Interviewer: The target is NADH dehydrogenase [ubiquinone] 1 alpha subcomplex subunit 2: MAAAAVVRGIGSNLSKNLREIRLHLCQISAASQGTRDFIEQHYVTLKKANPQFPILIRECSGVQPVLWARYGFGKEHSVSLDNMSAEQVAKALETVVNAKP

The starting binder is this nanobody: EVQLVESGGGVVQPGRSLRLSCAASGFDFIFYYMHWVRQAPGKGLEWIGNIFSAEIIRYNPSLKSLVTISRDDSTNTLYLQMNSLRAEDTAIYYCARDAHYSSSTKVDEFASWGKGTLVTVSS

Structure prediction before any mutation:
């Protein structure tokens, strides 16, 4: 399934169970390429559909790409995005959006 | 308490197929990479593959044509399908949970392990 279709399916539902997401990635490494591509291609669509929802992007040299998901009551989970394609990153996001911890 | 319990092992004839299960409890299964690892008699641990979701699965290249990994998040169960079994596939098969943050294939970095299930491929 193409990343755009996954993002469209998420729509305005980022805040359904989530309070915040953070994407950590390296600005140049191959391991973060899919995460960079996902952000470049789909961040604006997600932000326009979820204008009040915090989506934090942190680029640092030498870090592995990670999706951090914050839920209510102080609950957080993280998911490695290492060497994922943009489509796989979109799927990982969909998984955490729909999870209810 | 994190628990991983493998099942489905036993004695099978060469050329047959076998499906192993790993029942997981005590953690939020959907958020974790889950792994299969095997250890043949007198050998070291051999990583088979891992899975995060149906779209995010990785295999040891030497075993890729022989196995299929899947998971059912509604029942917290990890599966290993093995086909065309050979004598060299005789091993104890373990499921293991990755740590958060990690997609490592290095078996010494896995956080939790099951006790294993024995598969014997013999005439």
């Amino acid at each position: 399934m193409a990343a755009a279709a996954v993002v469209r399916g998420i729509g305005s539902n980022l805040s359904k169970n989530l309070r915040e997401i953070r994407l950590h990635l390296c600005q140049i490494s191959a391991a973060s390429q899919g995460t960079r591509d996902f952000i470049e291609q789909h961040y604006v669509t997600l932000k326009k559909a979820n204008p009040q929802f915090p989506i934090l992007i942190r680029e640092c040299s030498g870090v592995q790409p990670v999706l951090w998901a914050r839920y209510g009551f102080g609950k957080e989970h993280s998911v490695s995005l290492d060497n994922m394609s943009a489509e796989q990153v979109a799927k990982a996001l969909e998984t955490v959006v729909n999870a209810k911890p | 308490e994190v628990q991983l319990v493998e099942s489905g092992g036993g004695v099978v004839q060469p050329g047959r197929s076998l499906r192993l299960s790993c029942a997981a409890s005590g953690f939020d299964f959907i958020f974790y990479y889950m792994h299969w690892v095997r250890q043949a008699p007198g050998k070291g641990l051999e990583w088979i593959g891992n899975i995060f979701s149906a779209e995010i699965i990785r295999y040891n290249p030497s075993l890729k044509s022989l196995v299929t990994i899947s998971r059912d998040d509604s029942t917290n169960t990890l599966y290993l399908q093995m086909n065309s079994l050979r004598a060299e596939d005789t091993a104890i098969y373990y499921c293991a949970r990755d740590a958060h943050y990690s997609s490592s294939t290095k078996v010494d970095e896995f956080a939790s392990w099951g006790k294993g299930t024995l598969v014997t491929v013999s005439s």

Designer: Every structure and outcome here comes from computational prediction, not from measurement.

Interviewer: Numbering each chain sequentially, what happens with threonine in place of the binder's Ile56, leucine in place of Ser102 and threonine in place of Ser103?

Designer: Predicted binding is much weaker, so the starting design remains our reference, the best so far. There, Ile56 rests against target Met84 and Gln88, while Ser103 hydrogen-bonds to target Ser80, which Ser102 only grazes. The variant cannot be placed reliably, and no single replacement can be blamed.

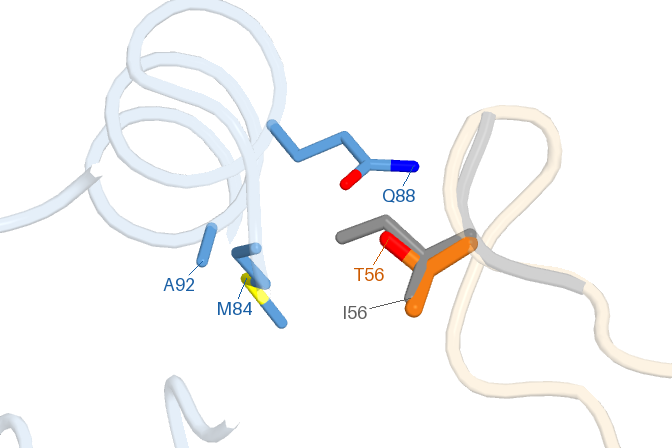
Threonine (orange) in place of Ile56 (gray), overlaid on the earlier pose, with target Met84, Gln88 and Ala92 (blue). Throughout, dashed lines are the polar contacts of just the one model drawn; the text counts only contacts that most of the models share.

Interviewer: And glycine in place of Tyr101, in CDR3?

Designer: Predicted binding is much stronger, and this becomes the reference. Tyrosine lies against target Trp68 and Ser78, whereas glycine forms a backbone-to-backbone hydrogen bond with Ser78. Binder Tyr33 also gains packing against target Ser80, and binder Arg58 bonds to target Asp82's backbone. Removing the ring may let the loop settle against the target's strand.

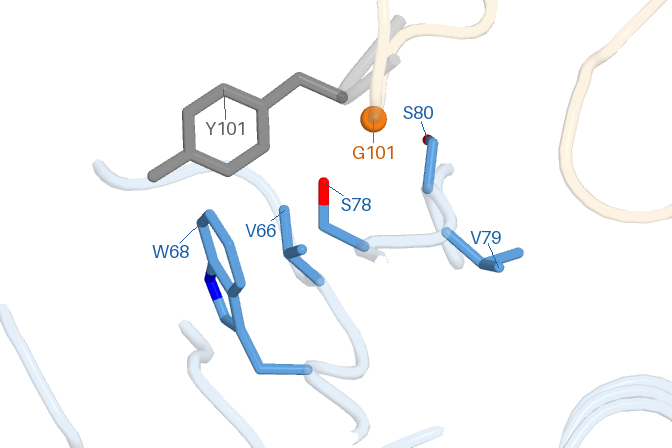
Glycine in place of Tyr101, with target Trp68, Ser78 and Ser80.

Interviewer: What about aspartate in place of Glu55, asparagine in place of Asp98 and tyrosine in place of Gly101?

Designer: That variant is predicted to bind worse. Asp55 keeps the salt bridge to target Lys91 but loses a backbone hydrogen bond to target Gln88; position 98 has no steady contact either way. Tyr101 trades glycine's backbone bond for packing, and binder His100 loses its contacts with target His77 and Ser78.

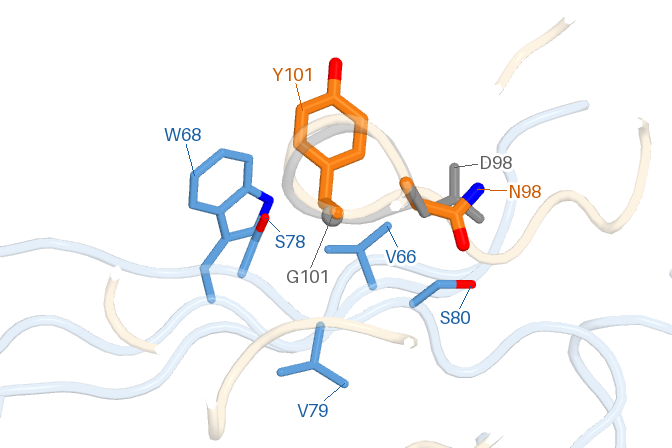
Tyrosine in place of Gly101 and asparagine in place of Asp98, with target Trp68 and Ser78.

Interviewer: Glycine in place of Asp28, in CDR1?

Designer: The modelled interaction gets weaker. Aspartate touches and hydrogen-bonds to target His77; glycine does neither. Binder His100 also lets go of His77, and new CDR3 backbone bonds apparently fail to compensate.

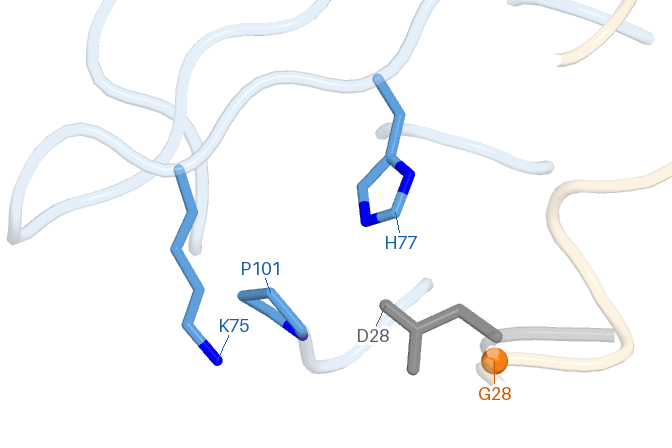
Glycine in place of Asp28, with target Lys75, His77 and Pro101.

Interviewer: Take phenylalanine in place of Tyr33, methionine in place of Glu55 and proline in place of Ile56.

Designer: Together they are predicted to destabilize the complex greatly. Phe33 still packs against the target but, lacking a hydroxyl, loses the bond to target Ser80's backbone. Uncharged Met55 cannot form the salt bridge, and Pro56 gives up the packing against target Met84. Any of these could matter.

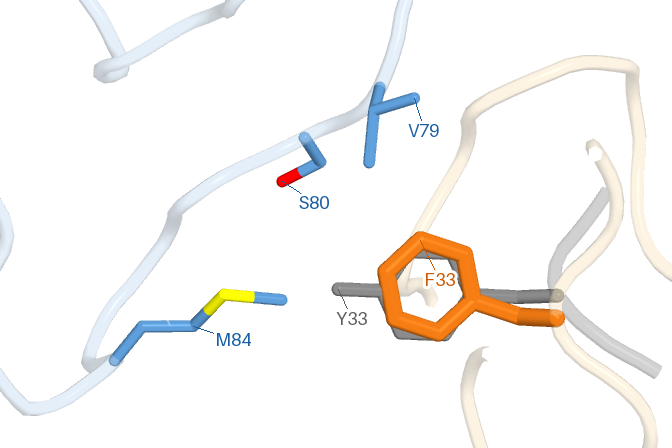
Phenylalanine in place of Tyr33, with target Val79, Ser80 and Met84.

Interviewer: How about aspartate in place of Glu55, asparagine in place of Arg58 and tyrosine in place of Gly101?

Designer: Predicted binding is reduced. Asp55 preserves glutamate's contacts, but the shorter Asn58 no longer reaches target Asp82. Tyr101 lies against target Val66, Trp68 and Ser78, while binder His100 again loses its hydrogen bonds.

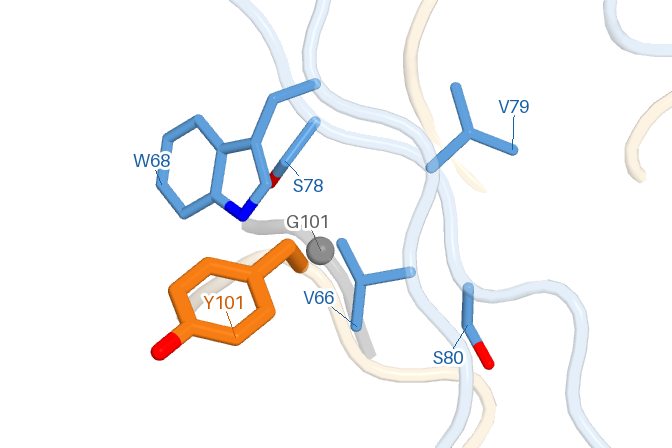
Tyrosine in place of Gly101, with target Val66, Trp68 and Ser78.

Interviewer: And leucine in place of Glu55 alone, in CDR2?

Designer: Predicted binding is weaker. Leucine keeps the backbone bond to target Gln88 and the packing against target Lys91, losing only the salt bridge. That suggests the negative charge itself is useful beside this helix.

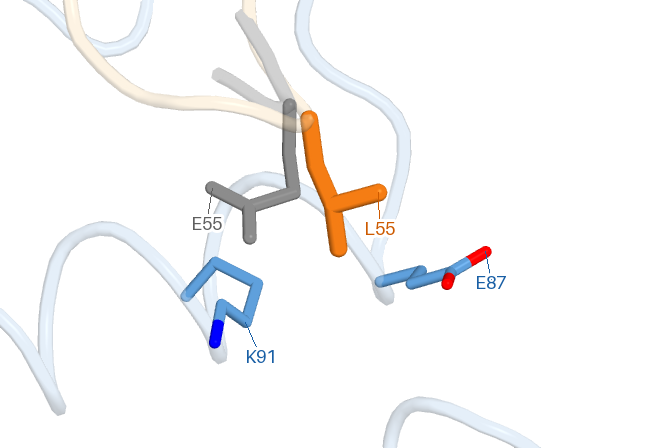
Leucine in place of Glu55, with target Glu87 and Lys91.

Interviewer: What of tyrosine in place of Ile30, glutamine in place of Phe31 and leucine in place of Gly101?

Designer: This variant is predicted to bind far worse. In the reference, Ile30 leans on target Thr95, and Phe31 nestles among target Tyr71, His77, Val96, Ala99 and Pro101. Polar glutamine may suit that largely nonpolar pocket poorly, but there is no dependable pose to check.

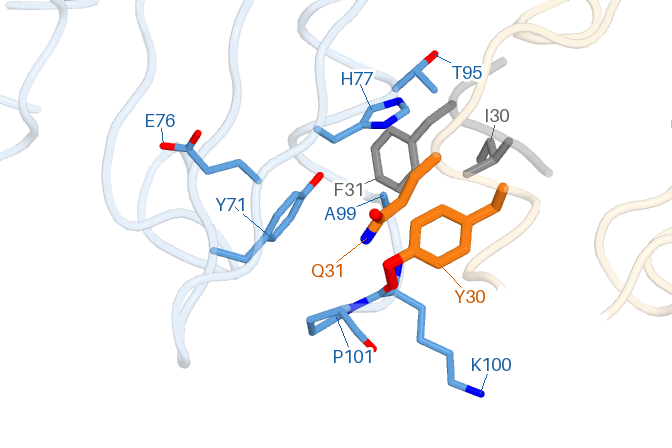
Glutamine in place of Phe31 and tyrosine in place of Ile30, with target Tyr71, His77 and Thr95.

Interviewer: Tryptophan in place of Ile30?

Designer: The modelled interaction gets much weaker. Contact shifts from target Thr95 to target Asn98 and Ala99, perhaps because the large ring cannot fit where isoleucine sits.

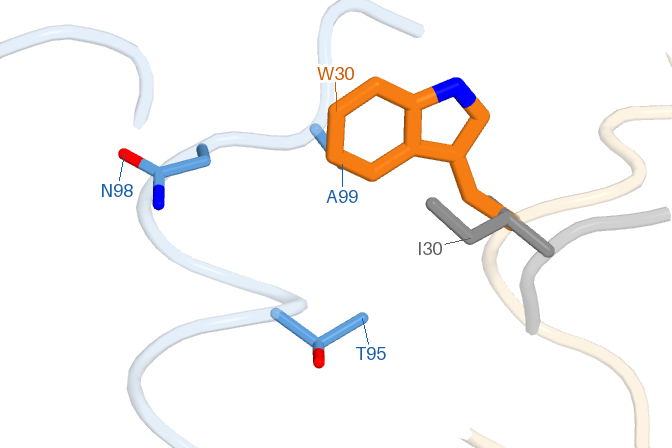
Tryptophan in place of Ile30, with target Thr95, Asn98 and Ala99.

Interviewer: Asparagine in place of Phe31?

Designer: Predicted binding is sharply reduced. This replacement alone leaves the binder's placement uncertain, which suggests that the phenyl ring anchors it in the pocket as a small amide cannot.

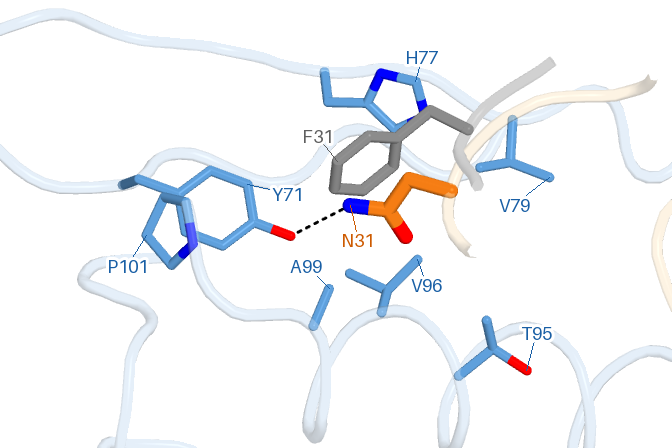
Asparagine in place of Phe31, with target Tyr71, His77 and Val96.

Interviewer: What about valine in place of Ile30, aspartate in place of Glu55 and asparagine in place of Asp98?

Designer: Predicted binding is improved, and all three carry into the new reference. Val30 only brushes target Thr95 and Ala99, Asp55 keeps glutamate's contacts, and Asn98 has no steady target partner. Binder Asp28 gains packing against target Pro101, and binder His100 against target Ser78, though Gly101's backbone bond and Tyr33's packing disappear. These mixed changes don't clearly explain the gain.

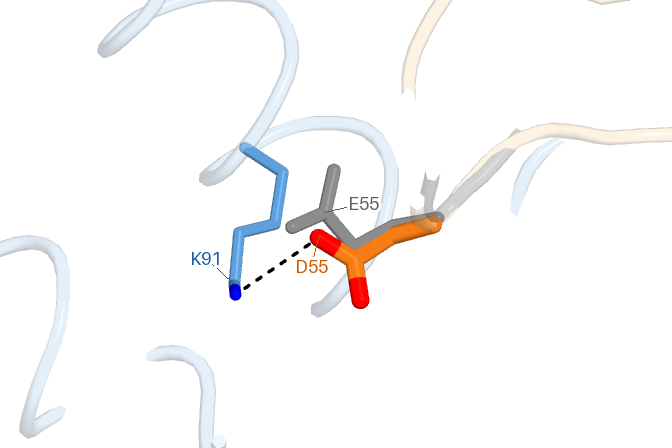
Aspartate in place of Glu55, with target Lys91.

Interviewer: Now methionine in place of Asp28, asparagine in place of Phe31 and tyrosine in place of Ser53?

Designer: The combination is predicted to destabilize the complex severely. No trustworthy pose emerges. Ser53 has little contact to lose, but Asp28's carboxylate and Phe31's ring are both gone, and Asn31 is already damaging alone.

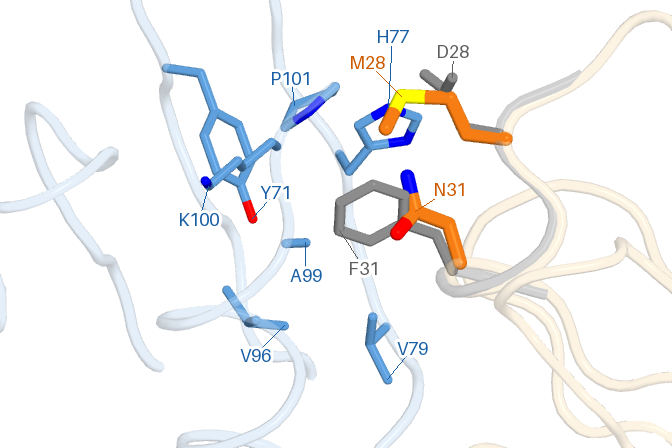
Asparagine in place of Phe31 and methionine in place of Asp28, overlaid on the earlier pose, with target Tyr71, His77 and Pro101.

Interviewer: Within CDR3, tyrosine in place of Gly101, glutamate in place of Asp108 and tyrosine in place of Glu109?

Designer: Predicted binding is far weaker. Positions 108 and 109 have no lasting target contact before or after. Tyr101 meets target Trp68 and Ser78, and binder His100 again loses its hydrogen bonds. The ring may disturb its neighbour, although the starting design accommodates both.

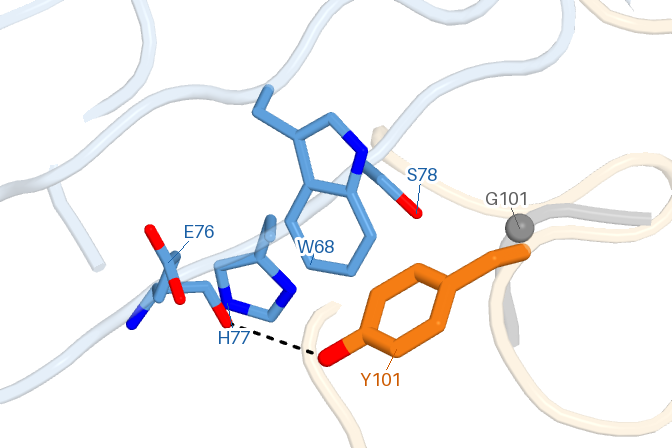
Tyrosine in place of Gly101, with target Trp68, His77 and Ser78.

Interviewer: Arginine in place of Asp28, isoleucine in place of Phe31 and glycine in place of Ser103?

Designer: The variant is predicted to bind worse. Of the target's pocket residues, Ile31 reaches only His77, and Gly103 loses the hydrogen bond to target Ser80. Arg28 forms new bonds to target Tyr71 and the backbone of target Ala99 and Lys100, possibly cushioning the loss.

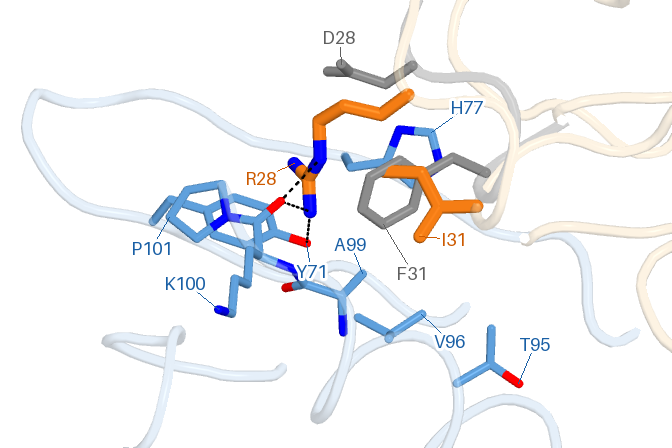
Isoleucine in place of Phe31 and arginine in place of Asp28, with target Tyr71, His77, Ala99 and Lys100.

Interviewer: And glutamate in place of Asp28, with phenylalanine in place of both His100 and Gly101?

Designer: Predicted binding is greatly reduced. Glu28 keeps its packing but loses the hydrogen bond to target His77. Both new rings meet target Trp68, yet Phe100 cannot reproduce histidine's side-chain hydrogen bonds. Nonpolar contact seems a poor substitute along this strand.

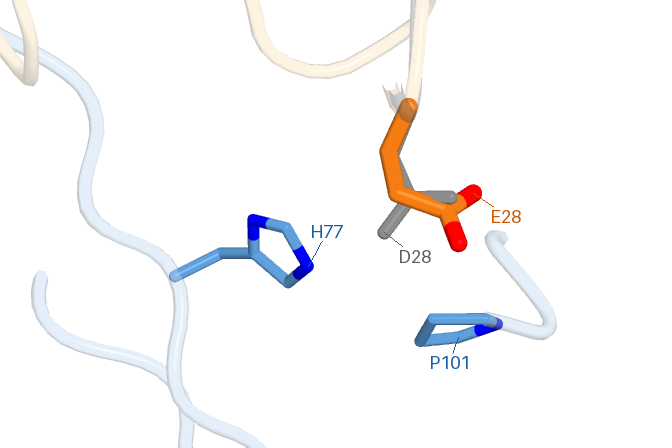
Glutamate in place of Asp28, with target His77 and Pro101.

Interviewer: Methionine in place of Phe31?

Designer: The modelled interaction gets far weaker. Methionine retains only the contact with target His77. Being nonpolar is apparently insufficient; the pocket seems to need the ring's broad, rigid shape.

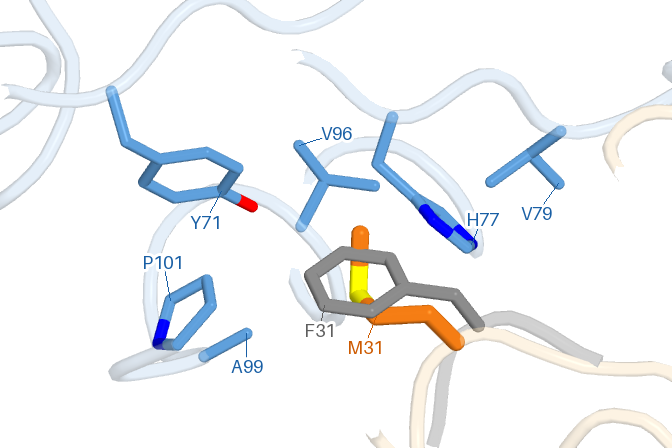
Methionine in place of Phe31, with target Tyr71, His77 and Val96.

Interviewer: Serine in place of Phe31, leucine in place of Ile56 and arginine in place of Ser103?

Designer: That is predicted to bind much worse. The pose is too uncertain to assign new contacts. All three original residues engage the target, and although losing Phe31 is a plausible cause, its share cannot be separated.

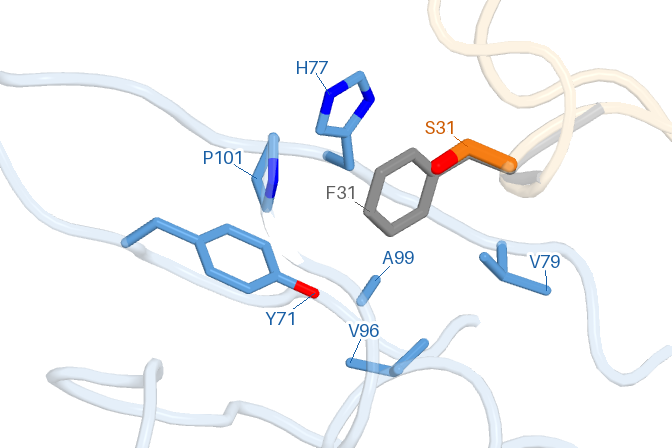
Serine in place of Phe31, overlaid on the earlier pose, with target Tyr71, His77 and Val96.

Interviewer: Isoleucine in place of Val30, proline in place of His100 and tyrosine in place of Gly101?

Designer: Predicted binding is much weaker. Ile30 sits more fully against target Thr95 and Ala99, and Tyr101 engages target Val66 and Ser78. But Pro100 merely skims Ser78, and losing histidine's bonds may outweigh those gains.

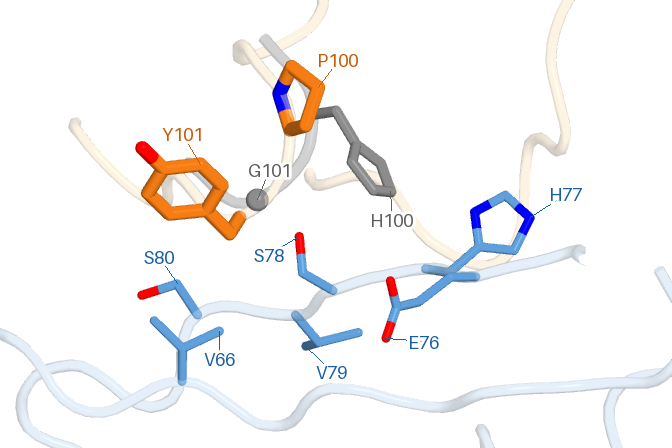
Tyrosine in place of Gly101 and proline in place of His100, with target Val66, His77 and Ser78.

Interviewer: Which design is best overall?

Designer: The one carrying Val30, Asp55, Asn98 and Gly101. Its interface is confidently modelled, and it is predicted to bind far better than the start: EVQLVESGGGVVQPGRSLRLSCAASGFDFVFYYMHWVRQAPGKGLEWIGNIFSADIIRYNPSLKSLVTISRDDSTNTLYLQMNSLRAEDTAIYYCARNAHGSSSTKVDEFASWGKGTLVTVSS

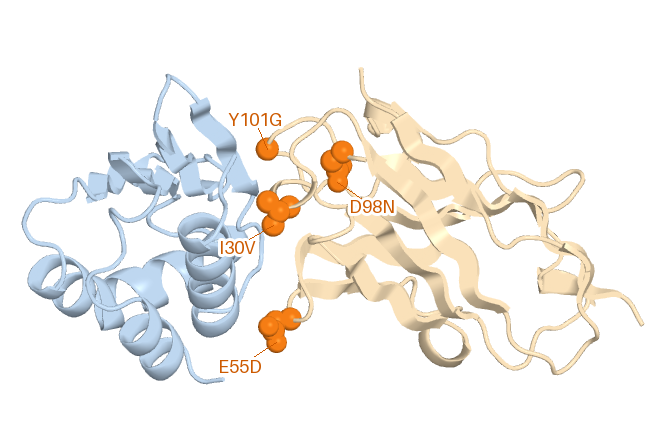
The whole final complex, with the target pale blue, the binder pale orange and side chains that differ from the start as orange spheres.

Interviewer: So what does this target want from a binder?

Designer: The predictions favor phenylalanine at binder position 31 to fill the pocket, Asp28 and His100 to hydrogen-bond with target His77, and an acidic residue at 55 facing target Lys91. At binder position 101, they strongly prefer glycine to tyrosine. The best design also keeps nonpolar packing from Phe52 and Ile56, and hydroxyls on Tyr33 and Ser103 for target Ser80, though no variant isolates these.

On the binder, the predictions argue against polar or non-aromatic replacements at 31, tryptophan's bulk at 30, losing the charge at 55, and trading CDR3's hydrogen bonds for larger nonpolar side chains.